Substitutions in a minibinder against dephospho-CoA kinase

The target was dephospho-CoA kinase from Bacteroidia.

Target sequence: MKQPIVIGITGGIGGGKSMFSRFLMRRGELVYDTDIEARILQNTDDKLIAKIKAEFGDDIYNNYGLDRPKLAKLVFPNPDKLQILSKIVHPVVVDDFKLWIKKNGARKFLFMECAILFESNFDNLVDKVVVVTAPQEVRIQRVMKRDCIDEESVLARIKNQMDESKKVELADWAFDTNNEILPHIRVDNFLEMLYEKHK

Starting binder sequence: PLSAAELAALRPALQWLYALMGLDDDDEDEEEAALYEDDDSEALREYRRRRDEEYREDRRAQRRENLAIFKEGTRAFDAYIEEASQ

All structures, and all judgments of whether binding rose, fell or held steady, were computed rather than measured.

1. Computationally, the binder carrying Glu6→Leu, Glu28→Gln and Leu67→Gln bound less favorably than the starting design, which remained the working design. In a binder loop, Glu28 had formed salt bridges with target Arg22 and Arg26, and neutral Gln kept neither. Leu6 found no steady partner, while Gln67 hydrogen-bonded to target Asp147. The lost charge pairing was a plausible cost, although no substitution was tested alone.

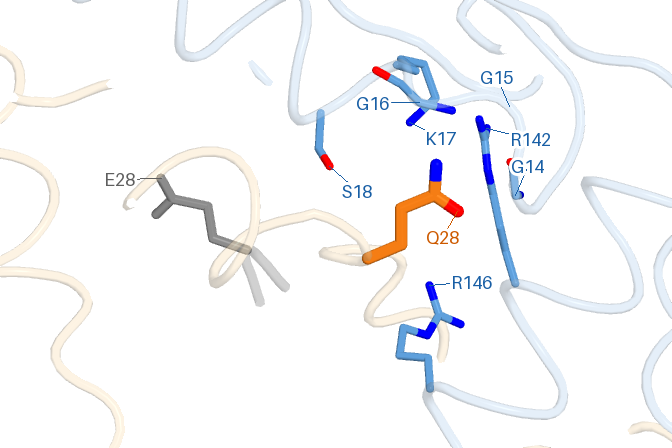
Glu28→Gln near target Gly14 to Ser18, Arg142 and Arg146, with the old binder laid onto the new pose (old side chain gray, new one orange, target residues blue). These views use one predicted model apiece and draw its polar contacts as dashes; some don't hold up in repeat predictions, and the text doesn't count them.

2. Leu44→Asp, in the binder's third helix, was predicted to disfavor binding and was dropped. Leu44 had rested against target Arg22, Met25 and Arg26, whereas the variant could not be placed reliably on the target. Despite the nearby positive charges, this site probably needed a side chain able to cover methionine and the hydrocarbon stems of the arginines.

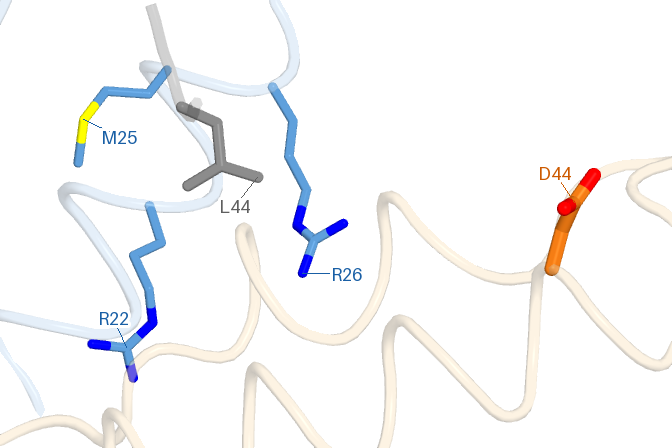
Leu44→Asp beside target Arg22, Met25 and Arg26, with the variant laid onto the earlier design's pose.

3. Modelling of Lys71→Gln placed it about level with the working design, which was retained. Lys71, in the fourth helix, had only grazed target Ser153, and Gln formed a hydrogen bond to it. Elsewhere, the backbone of binder Leu23 lost its hydrogen bond to target Arg157, so gains and losses may have offset each other.

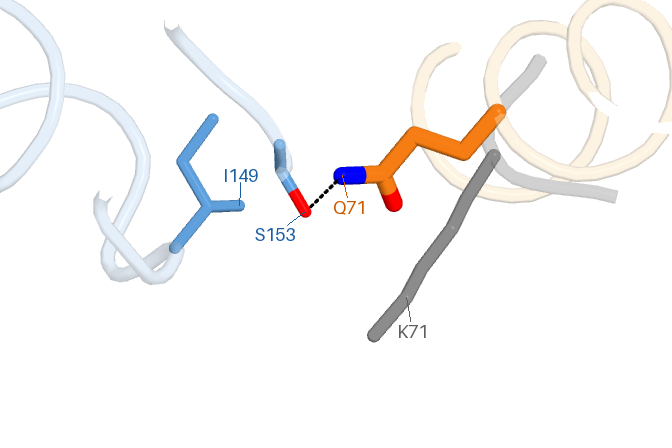
Lys71→Gln near target Ile149 and Ser153.

4. After Phe70→Val, the binder was predicted to bind more tightly, and this variant became the working design. Both side chains packed from the fourth helix against target Phe76, so that contact did not require an aromatic ring. Binder Tyr47 also gained a hydrogen bond to target Arg22. The smaller residue may have let the binder settle more comfortably.

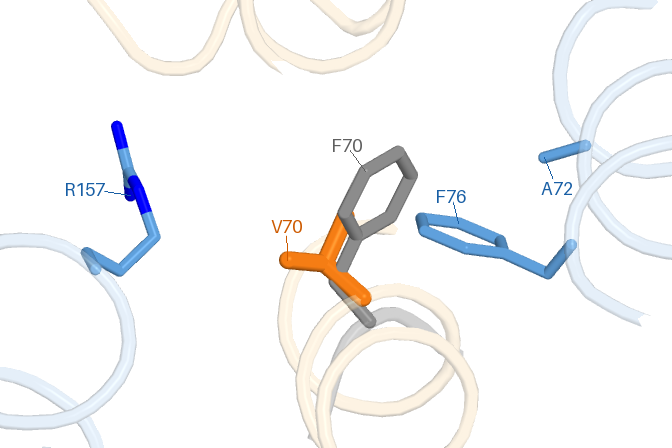
Phe70→Val among target Ala72, Phe76 and Arg157.

5. Glu30→Asp, Asp58→Tyr and Val70→Ala together gave a much worse binder by prediction and were not kept. Position 30, in the second helix, had no stable contact before or after. Tyr58, in a loop, merely brushed target Arg68, and Ala70 still touched target Phe76. These modest differences did not explain so large a decline.

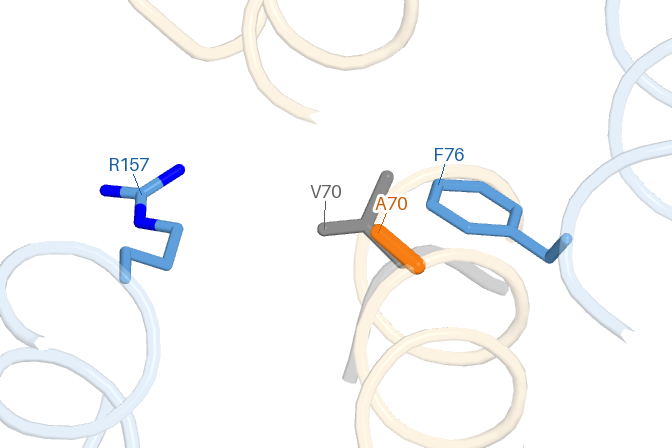
Val70→Ala beside target Phe76 and Arg157.

6. With Ala19→Ile and Met21→Leu in its first helix, the binder was expected to hold the target more loosely, and the pair was set aside. Ile19 kept alanine's contact with target Asp35 and also reached target Ile116, while Leu21, like methionine, lay against target Arg68 and Ala72. Local packing thus looked sound. The cost may have arisen farther away, where binder Glu32 lost its contacts with target Met19 and Arg22.

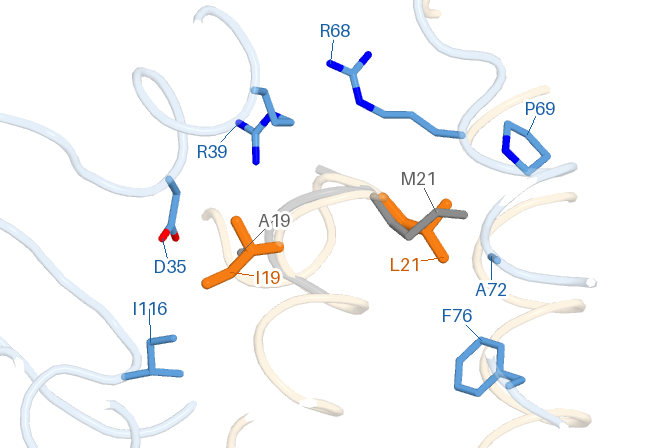
Met21→Leu and Ala19→Ile with target Asp35, Arg39, Arg68, Pro69, Ala72, Phe76 and Ile116.

7. The variant carrying Glu6→Asp, Arg51→Gln and Arg63→Asn compared unfavorably with the working design in the calculations and was discarded. Position 6 remained marginal. Gln51, in the third helix, preserved packing on target Ile36 while removing a positive charge near target Arg22. In the fourth helix, Asn63 likewise removed a charge near target Arg146, but gave up a salt bridge to target Asp147. That loss may have outweighed the relief of repulsion.

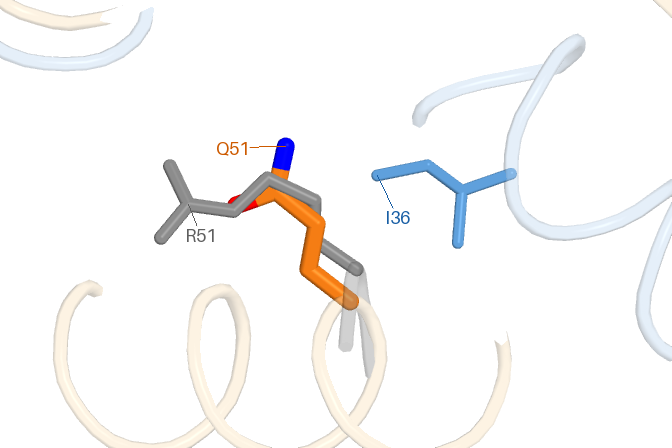
Arg51→Gln beside target Ile36.

8. Glu32→Leu with Gly73→Glu was predicted to disfavor binding strongly, and neither was adopted. Glu32, in the second helix, had packed on target Met19 and paired with target Arg22, while Gly73, in the fourth, had just touched target Phe76. The variant yielded no trustworthy arrangement of the complex. Either removing the salt bridge or crowding a charge against the aromatic ring could have been responsible.

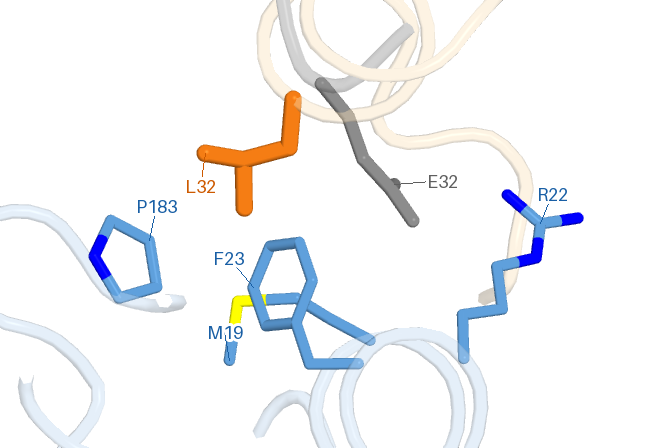
Glu32→Leu near target Met19, Arg22, Phe23 and Pro183.

9. Modelling of Asp58→Tyr alone placed it far below the working design, which stood. Neither side chain made lasting contact with the target, although binder Tyr47 lost its hydrogen bond to target Arg22. Direct contacts offered little explanation; aspartate may instead have supported the shape of the binder's loop. This substitution could have accounted for much of the decline in variant 5.

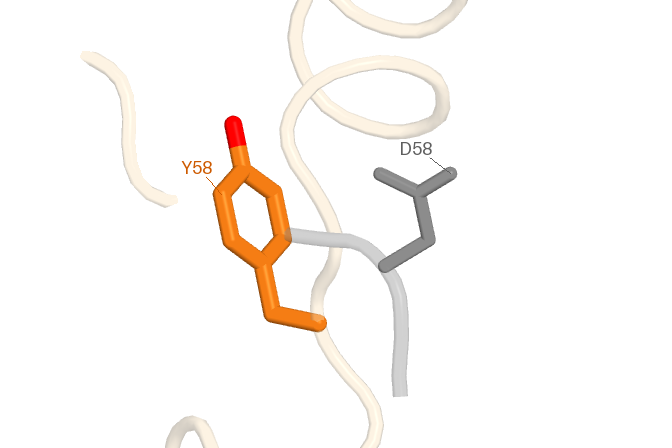
Asp58→Tyr, with the old binder laid onto the new pose and no target residue close enough to be drawn.

10. After Asn66→Gln and Tyr80→Glu, both in the fourth helix, predicted binding was much looser, so the working design was unchanged. Asn66 had made only glancing contact with target Pro69, but Tyr80 had packed on target Pro79. No dependable pose emerged for the variant. Aromatic rings pack well on proline, making the tyrosine the likelier loss, though the two effects were not separated.

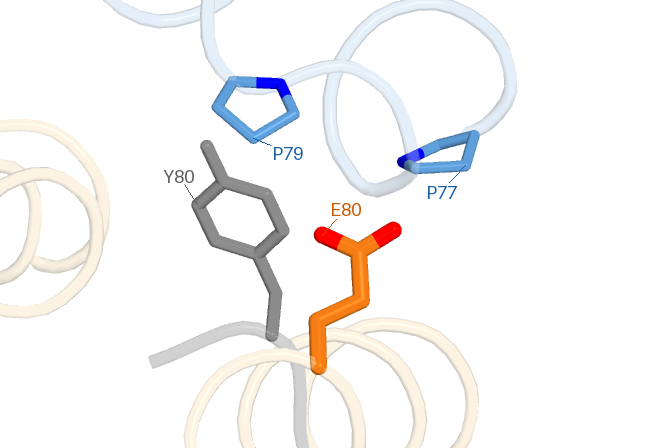
Tyr80→Glu near target Pro77 and Pro79.

11. Leu10→Trp with Phe77→Asn produced a worse predicted binder and was not carried forward. In the first helix, the larger Trp10 kept contact with target Pro79 but exchanged target Gln83 for Leu82. In the fourth, Phe77 had covered that same leucine, whereas Asn turned to target Phe76 and hydrogen-bonded to its backbone. Binder Asp78 also lost a hydrogen bond to target Asn160. The original nonpolar pair seemingly suited this patch better.

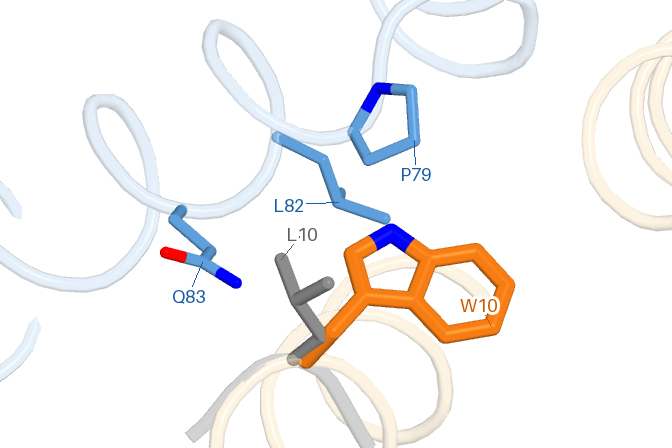
Leu10→Trp beside target Pro79, Leu82 and Gln83.

12. Once Pro12→Leu and Met21→Leu were introduced into the first helix, the binder was expected to grip the target more tightly, and this became the working design. Pro12 had touched target Glu119; leucine extended the contact to target Ile116 and Ser120. Leu21 retained methionine's partners, target Arg68 and Ala72. Broader packing and the removal of a helix-straining proline made position 12 the likelier source of the gain, although it was never changed alone.

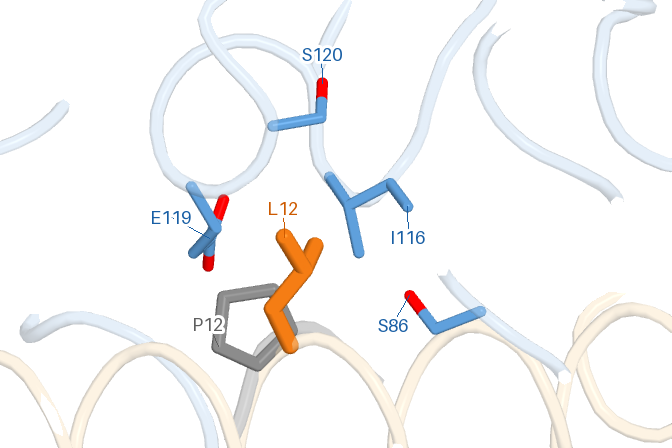
Pro12→Leu among target Ser86, Ile116, Glu119 and Ser120.

13. The binder carrying Glu6→Ala, Glu32→Val and Leu44→Tyr bound less favorably in the model than the working design and was dropped. Position 6 again hardly met the target. Tyr44 preserved packing on target Arg22, Met25 and Arg26 and added a hydrogen bond to Arg26. Val32, however, kept only target Phe23, losing target Met19 and the salt bridge to Arg22. As in variant 8, a decline accompanied removal of Glu32, suggesting that its charge mattered.

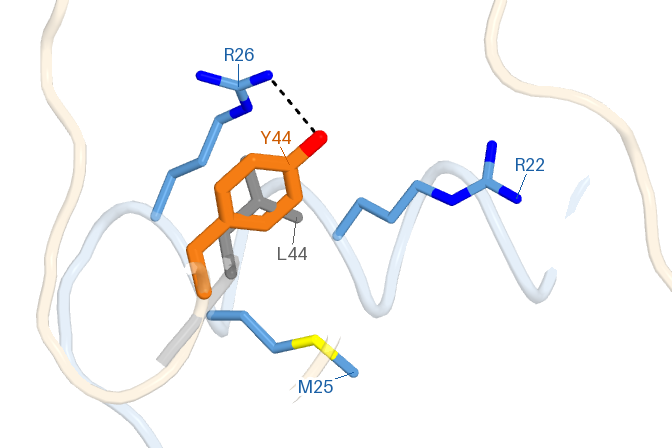
Leu44→Tyr against target Arg22, Met25 and Arg26.

14. Asp58→Tyr, made on the current working design, was predicted to weaken binding sharply and was rejected. The position still had no steady partner on the target. Nearby, binder Glu54 lost its salt bridge to target Arg68, and binder Arg56 parted from target Tyr64. This fitted an indirect disturbance of the loop, without establishing one.

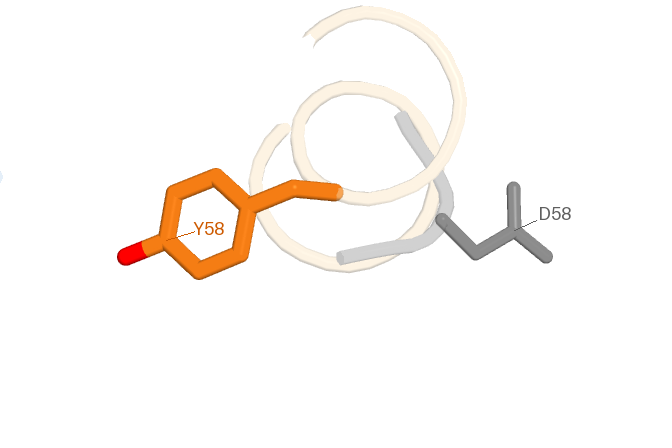
Asp58→Tyr, with no target residue close enough to be drawn.

15. Modelling of Ala19→Ile, Asp24→Glu and Val70→Ala placed the variant above the working design, which it replaced. Ile19 again added packing on target Ile116. In the loop after the first helix, the longer Glu24 kept the salt bridge to target Arg157, escaped the like charge of target Asp35, packed on target Ala115 and made a backbone hydrogen bond to target Lys17. Ala70 stayed against target Phe76. Ile19 and Ala70 had both appeared in poorer variants, so Glu24 was a plausible contributor, but the gain belonged to the combination.

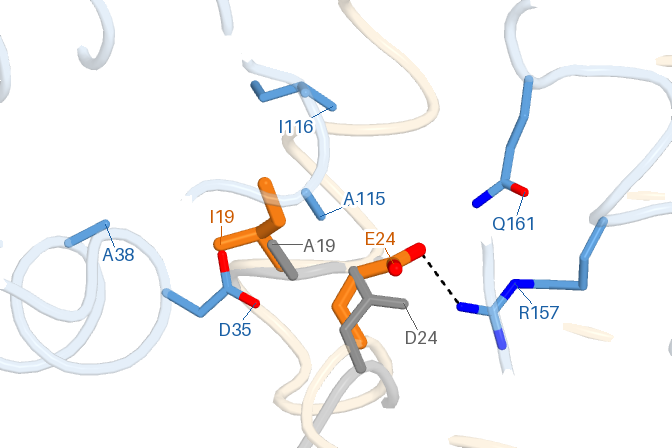
Asp24→Glu and Ala19→Ile with target Asp35, Ala38, Ala115, Ile116, Arg157 and Gln161.

Variant 15 was the best design overall, with a confidently modelled interface and far better predicted binding than the start. It carried Pro12→Leu, Ala19→Ile, Met21→Leu, Asp24→Glu and, by way of valine, Phe70→Ala.

Final binder sequence: PLSAAELAALRLALQWLYILLGLEDDDEDEEEAALYEDDDSEALREYRRRRDEEYREDRRAQRRENLAIAKEGTRAFDAYIEEASQ

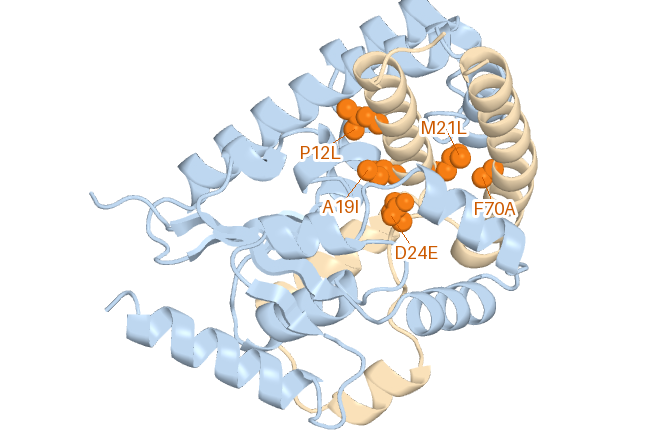
The whole final complex, with the target pale blue, the binder pale orange and side chains that differ from the start shown as orange spheres.

Taken together, the predictions favored a largely nonpolar face on the binder's first helix. Binder Leu12, Ile19 and the unchanged Trp16 gathered around target Ile116, while binder Leu17 and Leu21 met target Ala72 and Phe76. On the fourth helix, they favored a small nonpolar residue at position 70, with aromatic rings retained at 77 and 80 against target Leu82 and Pro79. Binder position 44 suited leucine over target Met25.

Among charged positions, the favored designs paired binder Glu24 with target Arg157, kept binder Glu28 and Glu32 near target Arg22, and held binder Arg63 against target Asp147. The clearest changes to avoid, each tested alone, were aspartate at binder position 44 and tyrosine at 58, even though the latter lay away from the target. On the weaker evidence of combined substitutions, the predictions also discouraged giving up salt bridges or replacing those aromatic rings with polar side chains.